The starting design is a 71-residue minibinder that rests its second and third helices against a putative hydrolase of the HAD superfamily from Alphaproteobacteria.

The target sequence is: MVAQHFEHIDTWVFDLDNTLYHPSADLFGLMDPKFAAYVMRVTGFDAARAAQLAIDYWHSHGSTMAGLMEEHNVDPHHFLAEVHDIDISHLTTDPALAEAIGTLPGRKIVYTNGSNHHAARVLNARGLTHAFDAVFGIEEAALTPKPHAQSFATVFGRAGVTPTTAAMFEDEARNLVVPHDLGMRTVHVHETPLDAAHVHHGTDNLTAFLSQVLR

The binder starts as: VSEETRAALRRLSERDPYLAIMFEGFGLDSDELSDAERARQARVFLSMLPVLARAMGLPKETAAEIERSLA

On binder helix 2, Y18, I21, M22 and F26 lie against target Q150, T154, A153 and G157, respectively. On helix 3, M48 sits among target F156, P163 and L182, while V51 meets target D181 and L182. Binder R54 forms a salt bridge with that same aspartate, and binder L52 and M56 cover the area around target A149.

All the structures and outcomes here are computed predictions, and none comes from an experiment. We compare each variant with the reference, the best design so far, beginning with this one.

The first edit, I21K, gives a large predicted loss. The isoleucine rests on target T154, and with lysine the binder can no longer be placed reliably. A likely reason is the cost of burying a charge where a nonpolar side chain sat.

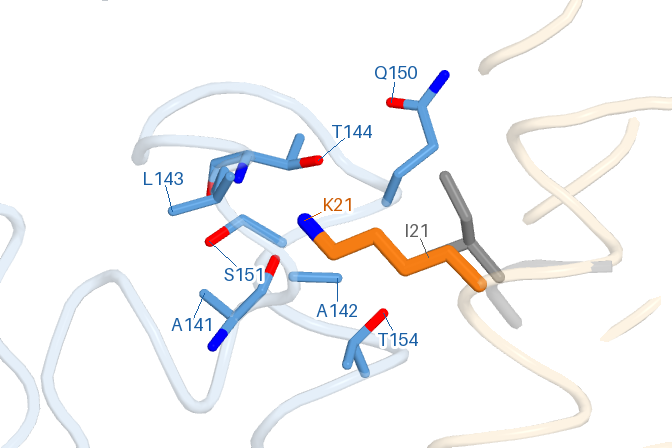
I21K is overlaid on the reference pose, with the old side chain gray, the new one orange, and target residues including A142, Q150 and T154 blue. In every panel, a dashed line is a polar contact in that particular model; only those that persist from model to model count as bonds in the text.

E24Y, also on helix 2, leaves the prediction about level. Neither glutamate nor tyrosine keeps in touch with the target, which probably explains the indifference. We keep E24.

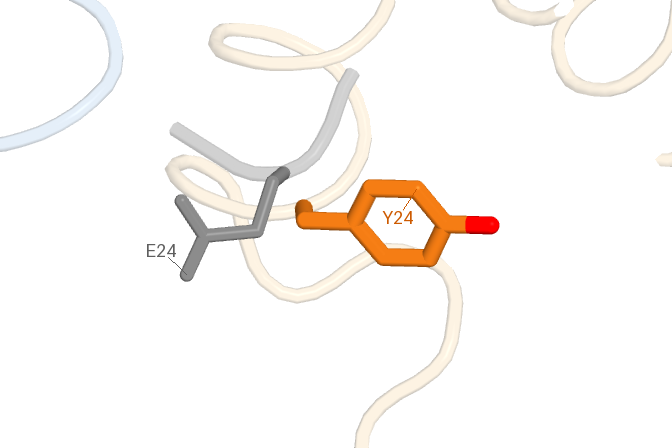
E24Y is shown with no target residue near enough to draw.

Next door, G25Q underperforms badly in silico. The glycine only grazes target G157 and R158, yet the variant has no dependable binding pose. Perhaps the backbone comes too close here to accommodate a side chain comfortably.

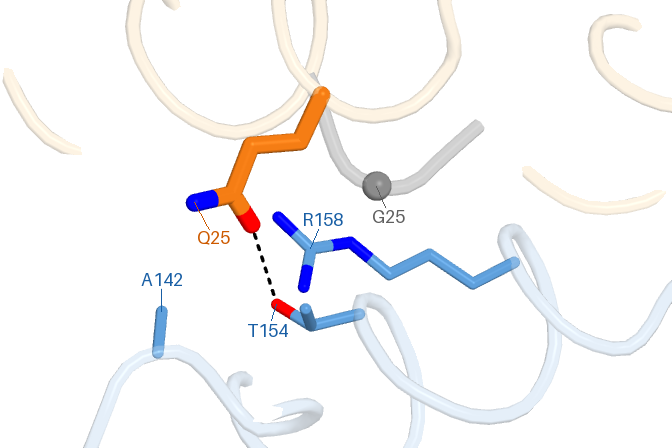
G25Q appears beside target A142, T154 and R158.

On helix 3, the predicted effect of M48K is strongly negative. Methionine fits against the hydrophobic patch of target F156, P163 and L182, whereas lysine leaves the pose uncertain. Those side chains presumably offer nothing to compensate for a buried charge.

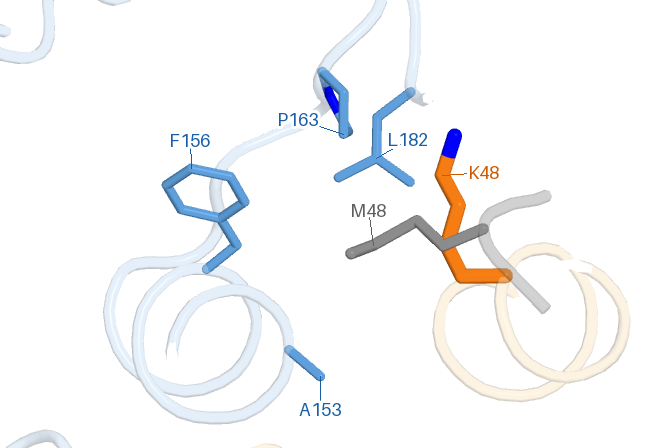
M48K is overlaid on the reference pose near target A153, F156, P163 and L182.

R40E reverses a charge on helix 3 and is essentially neutral in silico. Neither residue has a lasting partner on the target, and the reference stands.

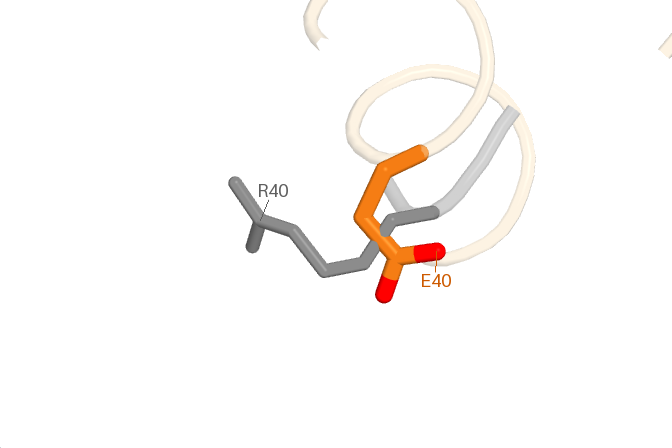
R40E is shown without any target residue in drawing range.

With M48W, we see a large predicted loss. Tryptophan is hydrophobic too, but no convincing pose remains. Its rigid rings may be too bulky for the space that flexible methionine occupies beside target F156, P163 and L182.

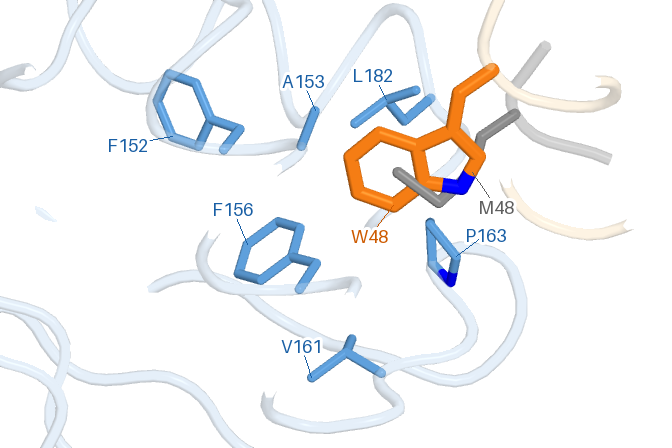
M48W is shown among target residues including F156, P163 and L182.

V51A underperforms in silico. From helix 3, valine reaches both target D181 and L182, while alanine reaches only D181. The missing nonpolar contact with leucine is the likely cost, and V51 stays.

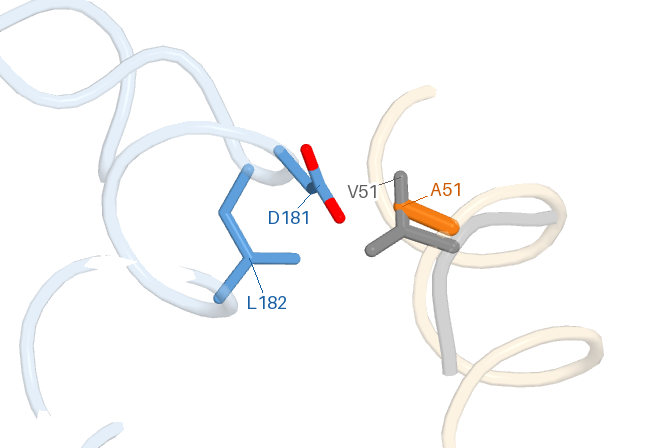
V51A appears with target D181 and L182.

F26Y brings a large predicted gain. Phenylalanine on helix 2 leans on target G157. Tyrosine keeps that contact, extends to target G160, and hydrogen-bonds to the backbone of target F156 and V161. In this pose, the added hydroxyl seems to pay its way by finding polar partners. This variant becomes the reference.

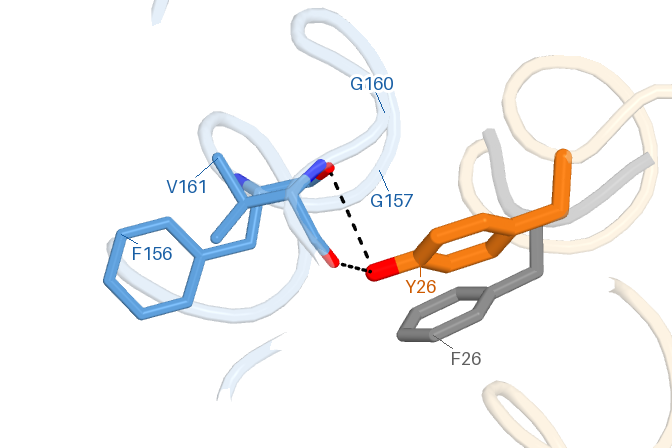
F26Y is shown with target F156, G157, G160 and V161.

Together, V51F and A55W underperform by a wide margin in silico. On helix 3, the valine contacts target D181 and L182, and the alanine just brushes target A149. With both made aromatic, the binder has no trustworthy placement. Crowding is plausible, though we cannot blame either edit alone.

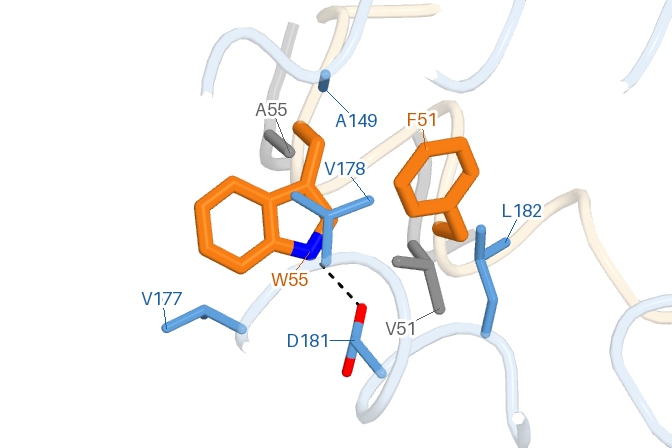
V51F and A55W appear near target A149, V177, V178, D181 and L182.

The pair Y18R and I21P outperforms the reference in silico. Arginine lies against target Q150, as tyrosine did. Proline keeps target T154 and trades target R158, which isoleucine touches in the reference, for A142. Nearby, binder M22 picks up target Q150, and binder G25 forms a backbone-to-backbone hydrogen bond with target R158. Binder Y26 gains target A153 but gives up G160 and its hydrogen bonds to F156 and V161.

Proline restricts the backbone and may reseat helix 2, although the effects of the two edits cannot be separated. Both carry forward.

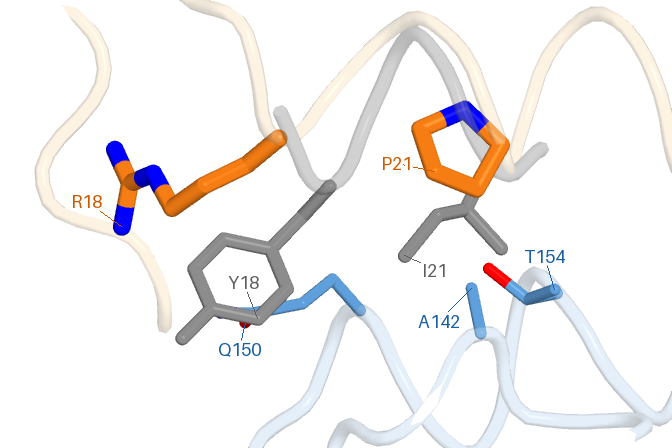
Y18R and I21P are shown with target A142, Q150 and T154.

M48V makes little predicted difference. Valine lets go of target A153 but still meets P163 and L182. Set beside lysine and tryptophan, this suggests that the patch suits a nonpolar side chain of moderate size. The reference keeps methionine.

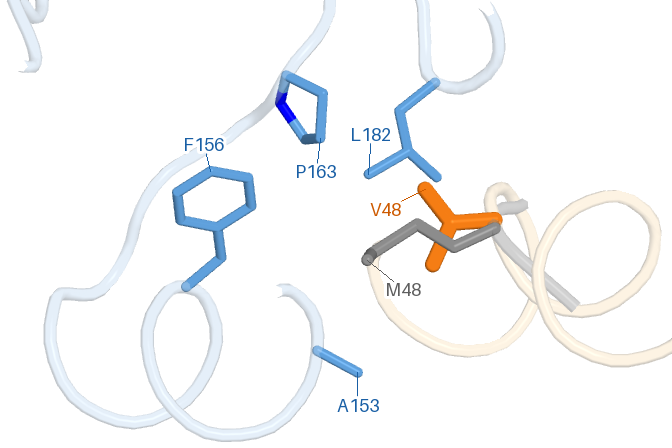
M48V appears among target A153, F156, P163 and L182.

V44L also comes out about even in silico and is not kept. Either residue on helix 3 merely skims the target loop at V161, T162 and P163. Binder M48 loses its contact with target A153, again at no evident cost.

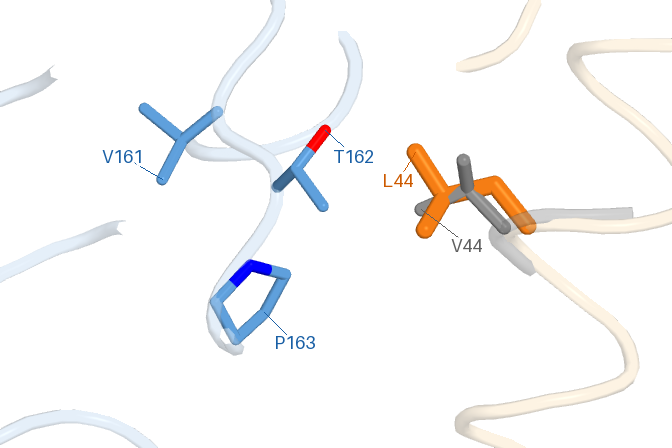
V44L is shown alongside target V161, T162 and P163.

G25Q, now on the P21 background, produces a large predicted loss. Glutamine lies against target T154 and R158 and hydrogen-bonds to R158, while binder Y26 gains bonds to the backbone of target A153 and G157. But glycine's backbone-to-backbone bond with target R158 is gone. Added contacts apparently cannot make up for a close backbone approach.

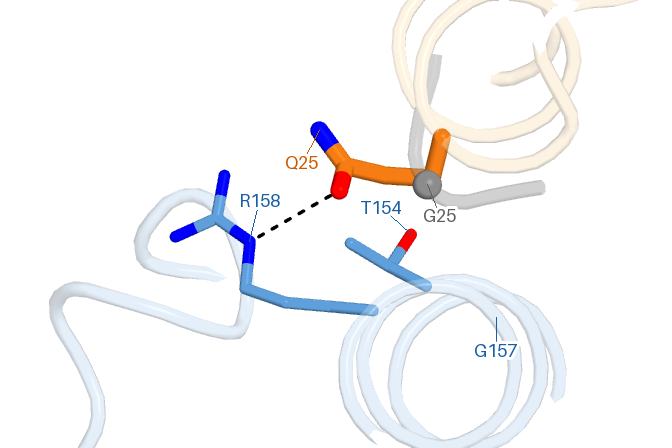
G25Q appears with target T154, G157 and R158.

For G25K with L52F, the predicted effect is strongly negative. The binder adopts a different pose. Glycine's bond to target R158 gives way to a lysine salt bridge with target D56. Binder position 52 leaves target A149 and A153 for a surface that includes target F35, V39 and A50. These contacts describe another site, and we cannot tell which edit drives the move.

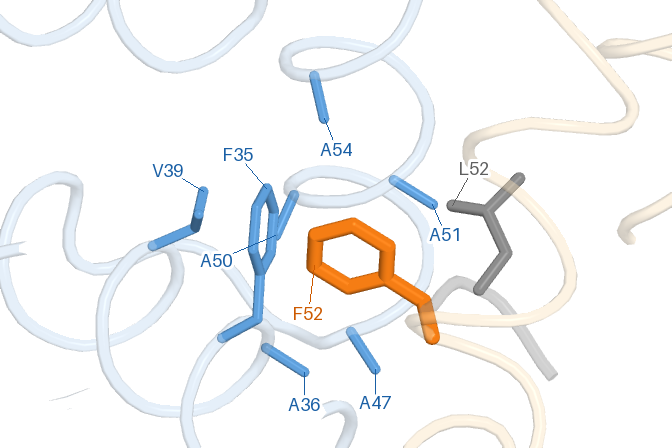
L52F is shown near target residues including F35, A36, V39 and A50.

G25N underperforms sharply in silico. Asparagine touches target G157 and R158 and hydrogen-bonds to R158 and the T154 backbone, but the bond between the two backbones disappears. Binder P21 also loses target A142, and binder Y26 loses target A153. Even this shorter amide seems to disturb the seating of helix 2, so glycine remains.

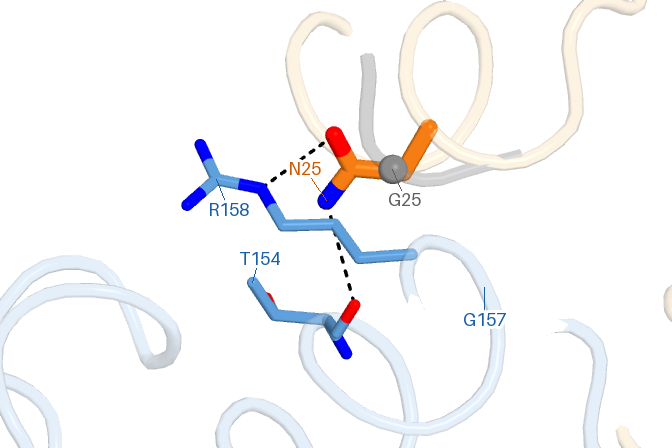
G25N is drawn beside target T154, G157 and R158.

Q41R is roughly neutral in the prediction. Glutamine on helix 3 hydrogen-bonds to the backbone of target G157, which arginine hardly reaches. That bond therefore looks dispensable, though the reference retains Q41.

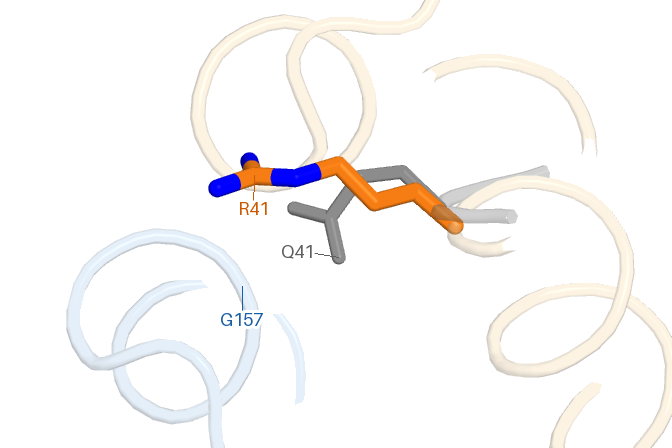
Q41R appears next to target G157.

Combining Y26N with A55I gives a large predicted loss. Asparagine keeps target G157 and bonds to the R158 backbone, but lacks the ring's contact with target A153. Isoleucine settles against target A149 and V178, where alanine only grazed A149, and binder M48 gains target F156. Meanwhile, binder P21 loses target A142, and binder G25 loses its backbone bond. Removing the ring may unsettle helix 2, but A55I could contribute, and neither edit is kept.

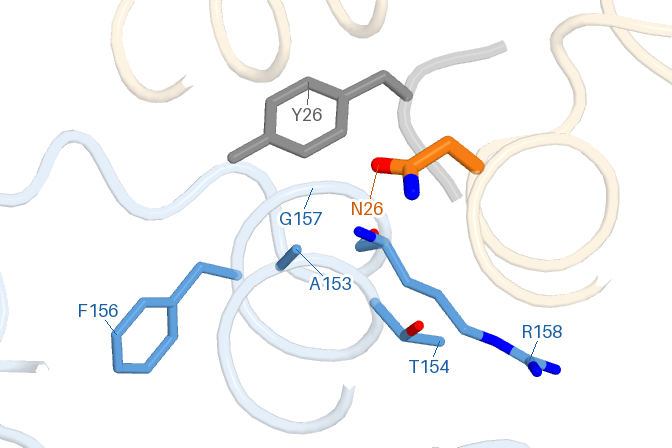
Y26N is shown with target A153, T154, F156, G157 and R158.

The predicted effect of Y26F is positive, making this variant the reference. Both rings rest on target A153 and G157, and binder R18 loses its contact with target Q150, so the contacts do not directly explain the gain. Recall, though, that tyrosine lost its hydrogen bonds when Y18R and I21P arrived. A hydroxyl without a partner is costly to bury, which could explain why the preference reverses.

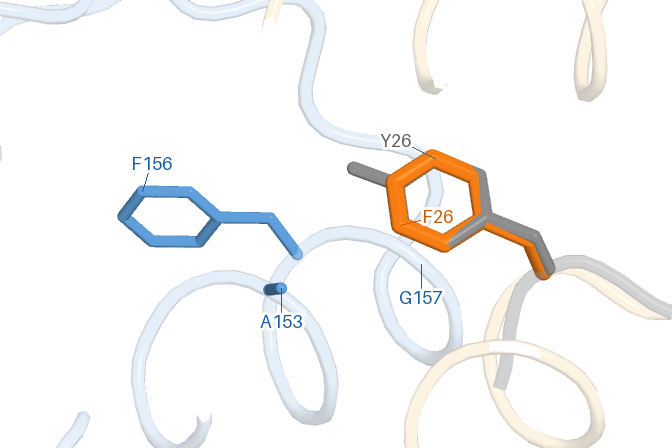
Y26F appears with target A153, F156 and G157.

That variant is the best overall. It differs from the start only by Y18R and I21P, outperforms it by a large margin in silico, and has a confidently predicted interface.

Its sequence is: VSEETRAALRRLSERDPRLAPMFEGFGLDSDELSDAERARQARVFLSMLPVLARAMGLPKETAAEIERSLA

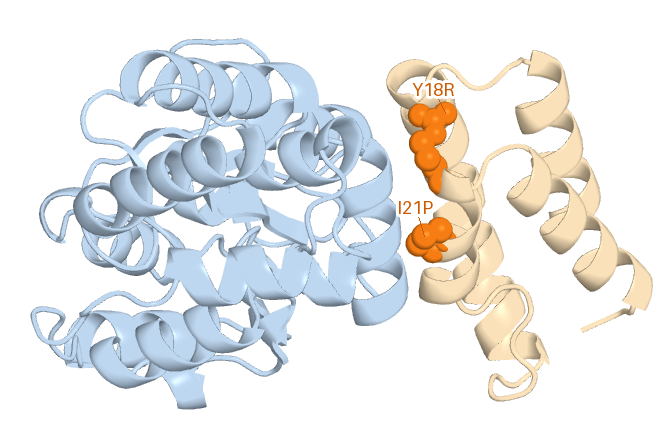
The final complex shows the target in pale blue, the binder in pale orange, and the side chains from Y18R and I21P as orange spheres.

So what does this target want from a binder? On helix 2, the predictions favor a close fit: P21 against target A142 and T154, M22 against target Q150 and A153, and glycine at 25, where the backbone can bond to that of target R158. The support for proline comes only in combination with R18. At binder position 26 they favor an aromatic ring, tyrosine when its hydroxyl reaches the target backbone and phenylalanine when it does not.

On helix 3, they favor moderately sized nonpolar side chains: methionine or valine at 48 against target P163 and L182, and valine over alanine at 51. Binder L52 and M56 complete the modelled surface over target A149, A153 and Q150, while the edits at binder positions 24, 40, 41 and 44 matter little. The predictions argue against any side chain at 25, lysine at 21 or 48, and tryptophan at 48, and against bulky aromatics at 51 and 55 together.